# A Nanobody Against a Twin-Arginine Translocation Signal Domain-Containing Protein

A methionine set between alanines in a helical stretch marks the site, close to a cysteine-rich loop. The target that bears it is a twin-arginine translocation signal domain-containing protein from Gemmatimonadota, and the binder is a 119-residue nanobody. Every structure here is a model, and calculation alone decides whether a change strengthens binding, weakens it or leaves it as it was.

Target sequence: MPIPSLSRRRFVATCAATLGAGLLPRAGRAAPSPHPTPRPGITGAKVLTHEQLADSPKLVPLFDGVRAIPQIVDGIRCNCGCASMTGYYSLLSCFEGDAMARACPICQGQARLVTRLHKEGKTLDEIRVAVDAQFG

Starting nanobody: QVQLQESGGGLVQAGGSLRLSCAASGITISDNQVAWYRQTPGKQRERIAIIFPGDTTYYVDSVKGRFTISRDDAKNTMYLQMNSLIPEDTAVYYCNLMDIEGRRPEHFWGRGTQVTVSS

Predicted complex (target, then binder):
Amino acid sequence: MPIPSLSRRRFVATCAATLGAGLLPRAGRAAPSPHPTPRPGITGAKVLTHEQLADSPKLVPLFDGVRAIPQIVDGIRCNCGCASMTGYYSLLSCFEGDAMARACPICQGQARLVTRLHKEGKTLDEIRVAVDAQFG
Amino acid sequence: QVQLQESGGGLVQAGGSLRLSCAASGITISDNQVAWYRQTPGKQRERIAIIFPGDTTYYVDSVKGRFTISRDDAKNTMYLQMNSLIPEDTAVYYCNLMDIEGRRPEHFWGRGTQVTVSS
């Protein structure tokens, strides 16, 4: 969770046990939220179709890839800040409805990584590690 | 080095309008993802509007049709036009810039501006 301007004055309190109040020099950067648990029964049915992507035909393969593995994509936190928007659950949410992934390079990059690693046989946990390393 | 400075908050009657501004220095808004968040006491900060390079915008349902995010690249400034305000819009509003270069996101925040909508 991002903490604005609470920086120097409040950090004296937040590194509480060790008096490491100023030990975290990354002002304004909060630790990422945990990856969401894939919802039981999740499908790709709401992922935009190629007809809905007529204005963005180069993205169709990426959306198709996401649609094919909703149980994996629904287990990935989107690092572009989508988790702070009402109605967004996971990276999968960025590919549904208004489909922020049409414009968001972070959503697109995460999905390319996730779909590639899944094709290579990686588990969800291995994919999460890779997402955190590259995007987290 | 990077600084974001909000302005334009205040007290407004329900049904009224406000325009928030956020001036950026040390970083270029046109190359980056920029957004407005809001926070009420006791709740998590919520991103309510975002604009991407190329000017595509997205909004949460509670503000769609009432709020408009925009930017002026020449002034390195982003805006939130807030119309048809209701008391539920009362919050501290923060501008946010996400540096997407290098593919590891880093957020920069303004210090926030209070908006209070009276019934």

Residues are numbered sequentially along each chain, not by an antibody scheme. Each round alters the nanobody that is best so far, the incumbent, and is compared with it.

## Round 1: Phe52→Leu + Ile100→Leu

Phe52→Leu + Ile100→Leu makes a far poorer predicted binder. In the incumbent, Phe52 of CDR2 rests against the target's Met100, Ala103 and Cys104, while Ile100 of CDR3 meets the target's Pro105 and Ile106. The variant cannot be placed reliably on the target. Both sites stay hydrophobic, which suggests that shape matters in at least one.

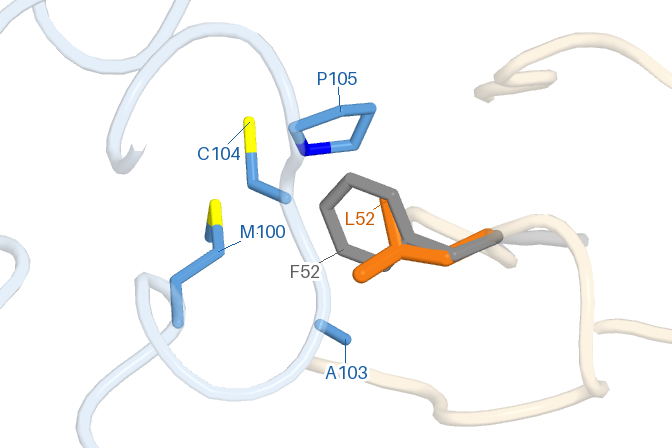
Phe52→Leu laid onto the earlier pose beside target Met100, Ala103, Cys104 and Pro105, with the old side chain gray, the new one orange and target residues blue. Throughout, dashed lines are the polar contacts of just the one model drawn; the description keeps to bonds found in a majority of the models.

## Round 2: Ile29→Phe

With Ile29→Phe, predicted affinity is essentially unchanged. Neither side chain at this CDR1 position makes lasting contact with the target, so the ring apparently adds nothing to the interface. The starting design remains the incumbent.

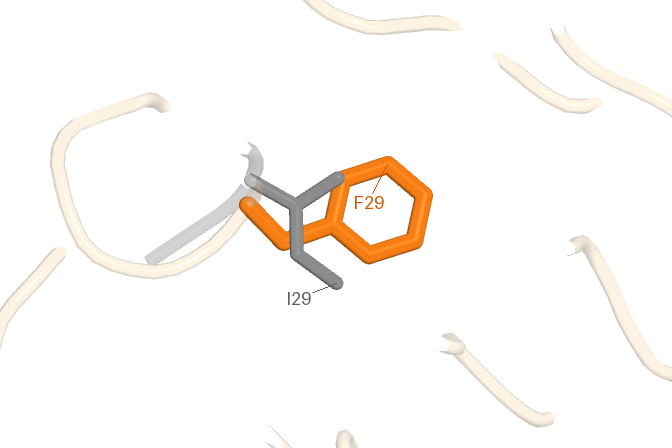
Ile29→Phe, with no target residue near enough to draw.

## Round 3: Glu106→Arg

The calculation is indifferent to Glu106→Arg, and it is not adopted. The CDR3 glutamate only grazes the target's Arg29, and the arginine finds no steady partner. Since reversing the charge has so little effect, any attraction to Arg29 is probably minor.

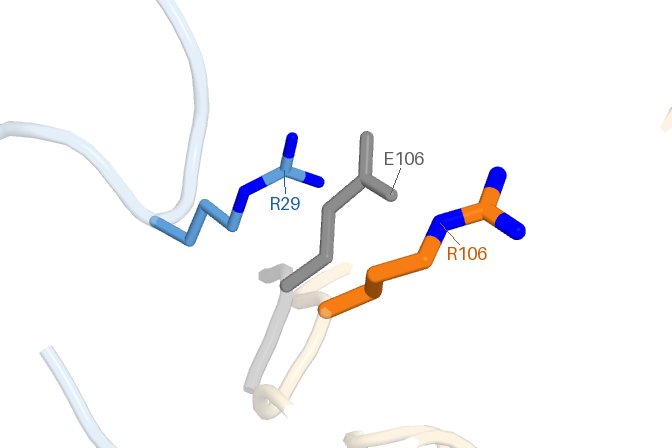
Glu106→Arg near target Arg29.

## Round 4: Ile100→Phe + Arg104→Trp

Predicted affinity falls steeply with Ile100→Phe + Arg104→Trp. Aromatic rings replace the CDR3 isoleucine that lies against the target's Pro105 and Ile106, and the arginine that hydrogen-bonds to the backbone of the target's Ala133. No dependable arrangement of the complex emerges. Crowding is plausible, but the two changes cannot be judged separately.

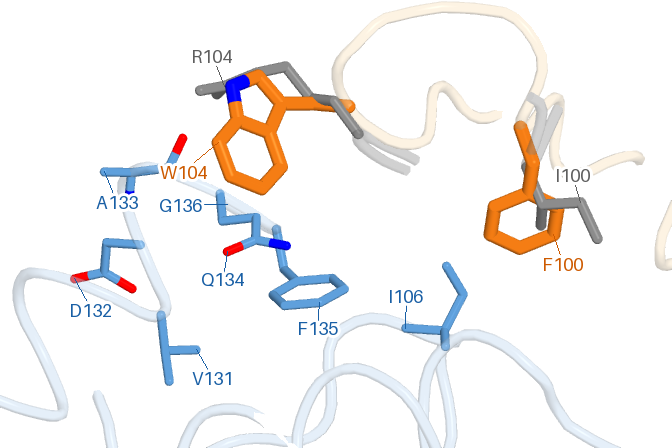
Ile100→Phe + Arg104→Trp laid onto the earlier pose, with target Ile106 and Val131 through Gly136.

## Round 5: Phe52→Val

Phe52→Val is strongly disfavored by the calculation, which again finds no trustworthy binding geometry. This time the position is tested alone. Valine is short and branches close to the backbone, so it probably cannot cover the target's Met100, Ala103 and Cys104 as the broad ring does.

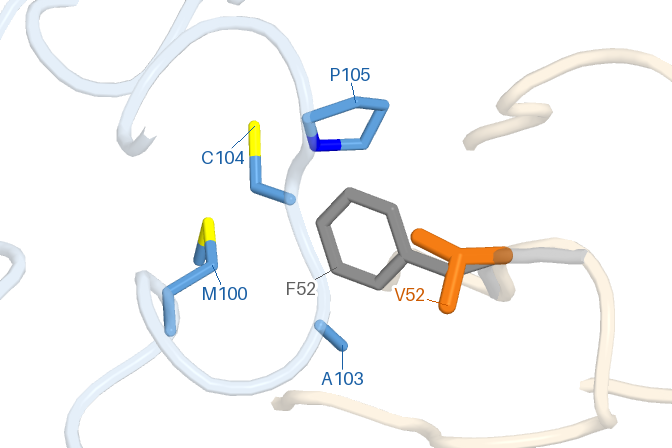
Phe52→Val laid onto the earlier pose, with target Met100, Ala103, Cys104 and Pro105.

## Round 6: Asp55→Asn + Tyr58→Phe

Asp55→Asn + Tyr58→Phe makes a better predicted binder, which becomes the incumbent. Both positions lie in CDR2, and residue 55 has no steady target contact in either form. Tyr58 lies against the target's Asp98, Ala99 and Met100 and hydrogen-bonds to the Ala99 backbone. Phenylalanine gives up that bond, keeps the packing and also reaches Ala103 as the pose shifts. A ring without a hydroxyl may settle better on this largely nonpolar patch, although removing the charge at 55 could also contribute.

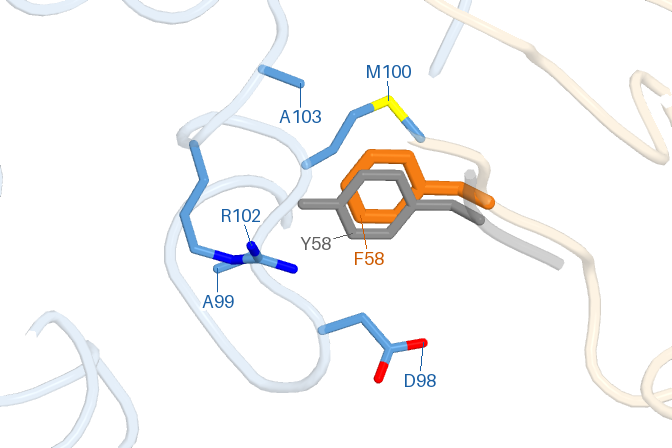
Tyr58→Phe with target Asp98, Ala99, Met100, Arg102 and Ala103.

## Round 7: Gln33→Tyr

Gln33→Tyr lowers predicted affinity and is dropped. The CDR1 glutamine hydrogen-bonds to the backbone of the target's Cys80, whereas tyrosine leans on the target's Cys104 and Pro105 in a shifted pose. The rigid ring may be too bulky to fit here without disturbing the rest of the interface.

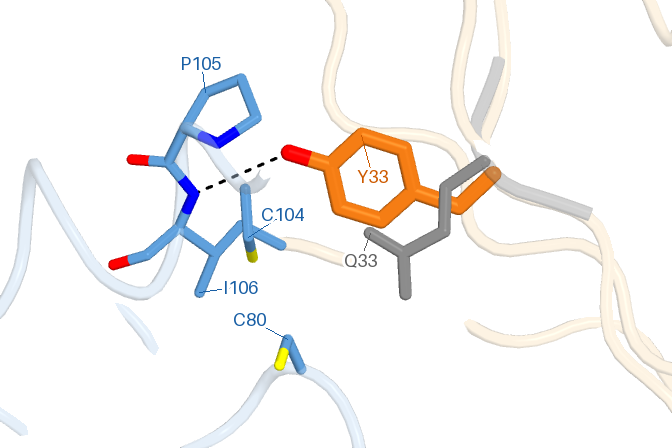
Gln33→Tyr with target Cys80, Cys104, Pro105 and Ile106.

## Round 8: Phe58→Ile

After Phe58→Ile, predicted affinity falls sharply. The ring spans the target's Asp98, Ala99, Met100 and Ala103, but isoleucine retains only Met100. The nanobody moves, its framework Val60 loses the target's Met85, and its Arg104 draws away from the like-charged target Arg29. Hydrophobicity alone seems insufficient at 58, where a flat face covers more of the surface.

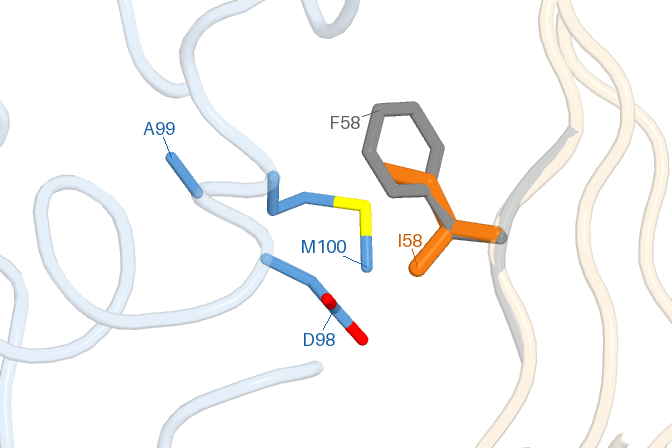
Phe58→Ile with target Asp98, Ala99 and Met100, the old binder laid onto the new pose.

## Round 9: Phe52→Asp + Phe58→Tyr

The calculation heavily disfavors Phe52→Asp + Phe58→Tyr and yields no reliable model of the complex. In the incumbent, Phe52 covers the target's Met100, Ala103, Cys104 and Pro105, next to the patch under Phe58. A small carboxylate there would forfeit packing and be costly to strip of water. That is the likelier cause, though the restored hydroxyl at 58 may add to it.

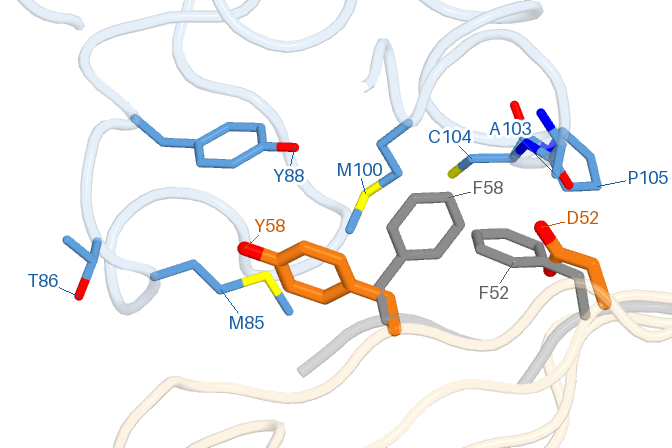
Phe52→Asp + Phe58→Tyr with target Met85, Thr86, Tyr88, Met100 and Ala103 through Pro105.

## Round 10: Arg104→Tyr + Pro105→Thr

Arg104→Tyr + Pro105→Thr gives a much poorer predicted binder. In CDR3, tyrosine removes the like-charge approach to the target's Arg29 but loses the hydrogen bond to the Ala133 backbone. As the pose shifts, it takes up the target's Ile106 and Phe135, formerly partners of the nanobody's Pro105, while threonine only brushes the target's Gly136. The loop may need proline's rigidity, arginine's hydrogen bond or both.

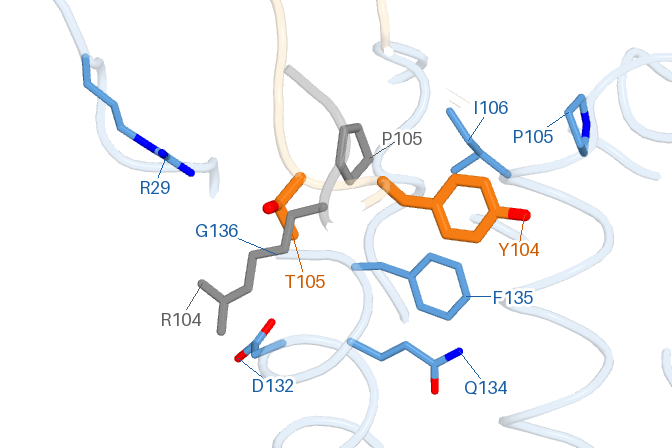
Arg104→Tyr + Pro105→Thr with target Arg29, Pro105, Ile106, Asp132 and Gln134 through Gly136.

## Round 11: Met98→Ile + Gly102→Arg

Predicted affinity holds level with Met98→Ile + Gly102→Arg, so the incumbent stays. Met98 of CDR3 rests on the target's Cys80, and isoleucine adds the target's Ile106 in an altered pose. Residue 102 makes no lasting contact either way. The changes may each be neutral, or they may cancel.

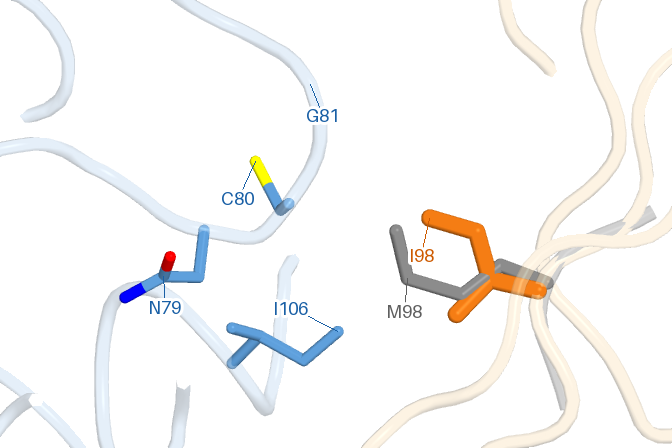
Met98→Ile with target Asn79, Cys80, Gly81 and Ile106.

## Round 12: Phe108→Tyr

Phe108→Tyr is neither favored nor disfavored by the calculation, and is set aside. Neither ring at this CDR3 position engages the target steadily. The pose shifts and the nanobody's Arg104 gains a hydrogen bond to the backbone of the target's Gly136, without evident benefit.

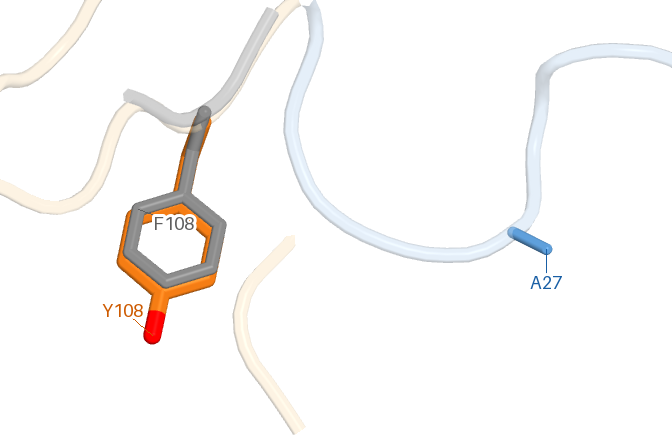
Phe108→Tyr near target Ala27.

## Round 13: Gln33→Met + Val34→Met

Predicted affinity rises with Gln33→Met + Val34→Met, and this variant takes over as incumbent. Met33 surrenders the hydrogen bond to the target's Cys80 backbone and touches that residue only lightly, while neighboring CDR1 position 34 stays out of steady contact. The pose shifts, but the contacts do not explain the gain. A flexible nonpolar chain may suit 33 better than an amide or a ring, or Met34 may reshape the loop indirectly.

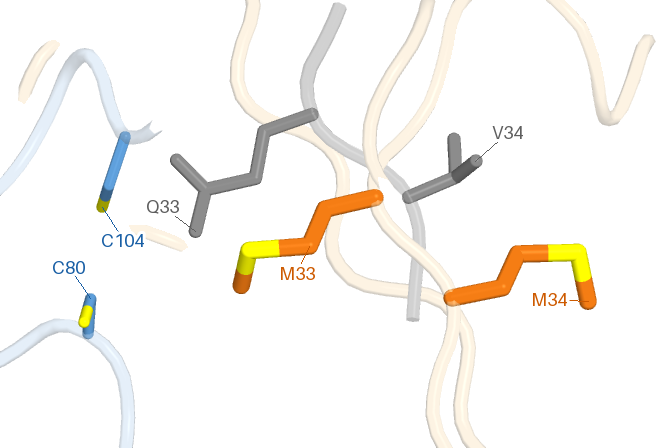
Gln33→Met + Val34→Met with target Cys80 and Cys104.

## Round 14: Phe52→Val + Tyr59→Ser

The variant carrying Phe52→Val + Tyr59→Ser is a far poorer predicted binder. Of the target surface under Phe52, from Met100 to Pro105, valine keeps only Ala103. The nanobody shifts, and its framework Arg47 no longer packs against the target's Ser84. CDR2 residue 59 merely skims the target's Met85 in both forms. Together with round 5, this points to the missing ring as the main cause.

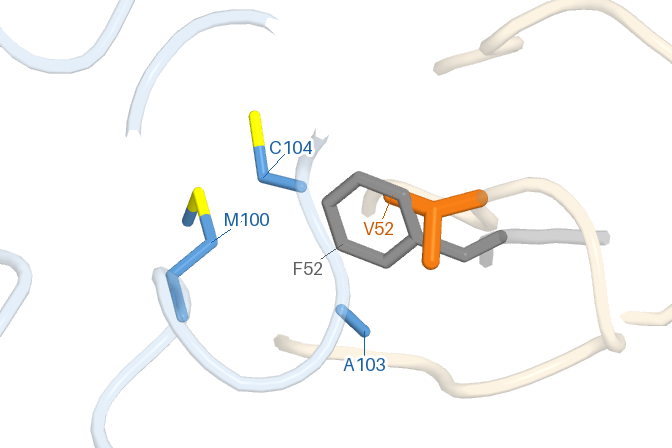
Phe52→Val with target Met100, Ala103 and Cys104.

## Round 15: Met33→Gln + Phe58→Tyr

Met33→Gln + Phe58→Tyr sends predicted affinity down sharply. Both reversions recover hydrogen bonds to the target backbone, Gln33 at Cys80 and Tyr58 at Ala99, while the ring at 58 loses the target's Ala103. Such bonds may not repay the cost of taking polar groups out of water. Because Asn55 and Met34 remain, the result suggests that 33, 58 or both matter to the earlier gains, without separating the two.

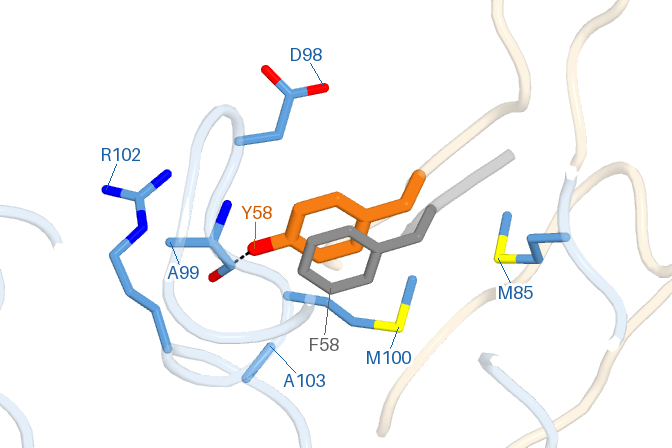
Phe58→Tyr with target Met85, Asp98, Ala99, Met100, Arg102 and Ala103.

## Round 16: Met98→Ile

On its own, Met98→Ile is favored by the calculation and joins the incumbent. Methionine presses against the target's Cys80, whereas isoleucine lightly touches both Cys80 and Ile106. Elsewhere, Ile50 of CDR2 gains contact with the target's Met100, so the compact side chain may let the surfaces seat better. The contrast with round 11 could reflect the absence of Arg102 or the presence of Met33 and Met34.

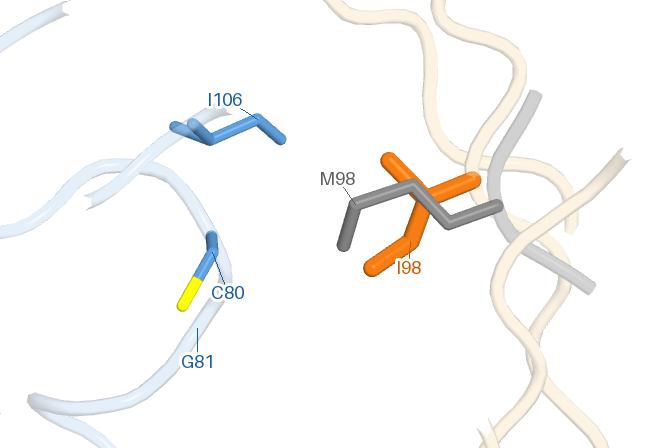
Met98→Ile with target Cys80, Gly81 and Ile106.

## Round 17: Thr28→Ile + Ile29→Phe

Thr28→Ile + Ile29→Phe leaves predicted affinity about where it was, and the incumbent stands. The pose shifts, but neither CDR1 position makes steady target contact before or after. As in round 2, extra hydrophobic surface here appears to find no partner.

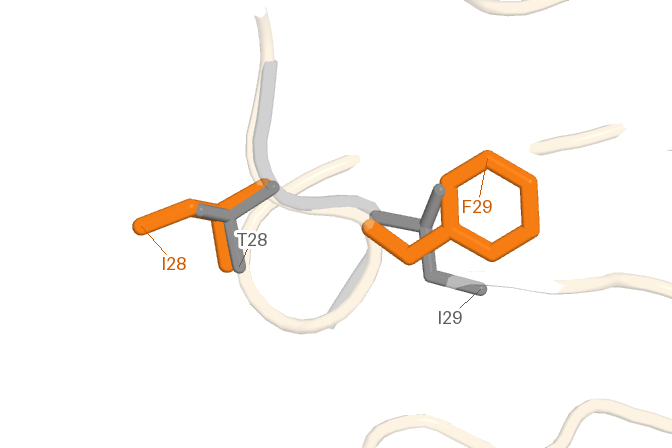
Thr28→Ile + Ile29→Phe, the old binder laid onto the new pose, with no target residue near enough to draw.

## The final design

The best design is that of round 16, carrying Gln33→Met + Val34→Met + Asp55→Asn + Tyr58→Phe + Met98→Ile. It is a far better predicted binder than the starting nanobody, and its interface is modelled with confidence.

Final nanobody: QVQLQESGGGLVQAGGSLRLSCAASGITISDNMMAWYRQTPGKQRERIAIIFPGNTTFYVDSVKGRFTISRDDAKNTMYLQMNSLIPEDTAVYYCNLIDIEGRRPEHFWGRGTQVTVSS

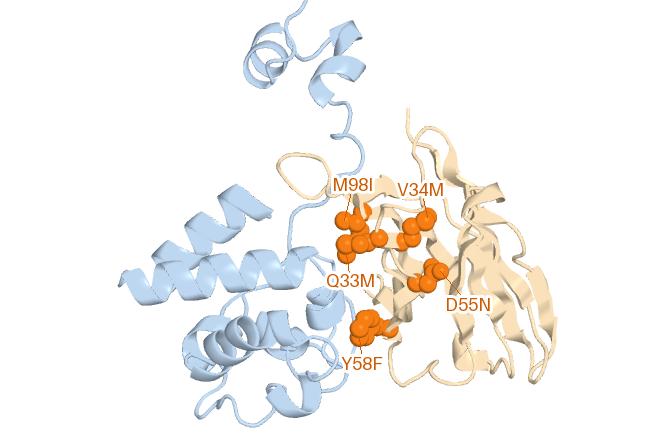
The whole final complex, with the target pale blue, the binder pale orange and the side chains that differ from the start as orange spheres.

## What this target wants from a binder

The predictions favor a pair of aromatic rings around the target's Met100 and Ala103. The nanobody's Phe52 extends to the target's Cys104 and Pro105, and Phe58 covers Asp98 and Ala99, with Ile50 and Thr56 alongside. Every variant that gives up either ring is strongly disfavored. At 58, phenylalanine appears preferable to tyrosine, though that comparison always involves a second change.

Around the target's Cys80, Pro105 and Ile106, the calculations favor nonpolar side chains of moderate size. Isoleucine suits nanobody position 98, and Met33, introduced together with Met34, lies against the target's Pro105 and Ile106 in the final model. The nanobody's Ile100 shares that surface, its Pro105 meets the target's Ile106 and Phe135, and its Arg104 bonds to the Gly136 backbone. These CDR3 residues are best retained, although the evidence comes only from paired changes.

The framework supplies much of the polar recognition. Arg47 hydrogen-bonds to the target backbone at Cys80 and Ser84, Glu46 bonds to the target's Thr86, and Lys64 forms a salt bridge with its Asp98. Tyr37 and Val60 rest on the target's Ser84 and Met85. None of these framework residues is varied, so their importance is inferred from the model alone.

The predictions argue against small or charged residues at nanobody position 52, isoleucine at 58, tyrosine at 33, and trading nonpolar fit for backbone hydrogen bonds. The changes tried at 28, 29, 106 and 108, which have little or no contact with the target, bring no predicted gain.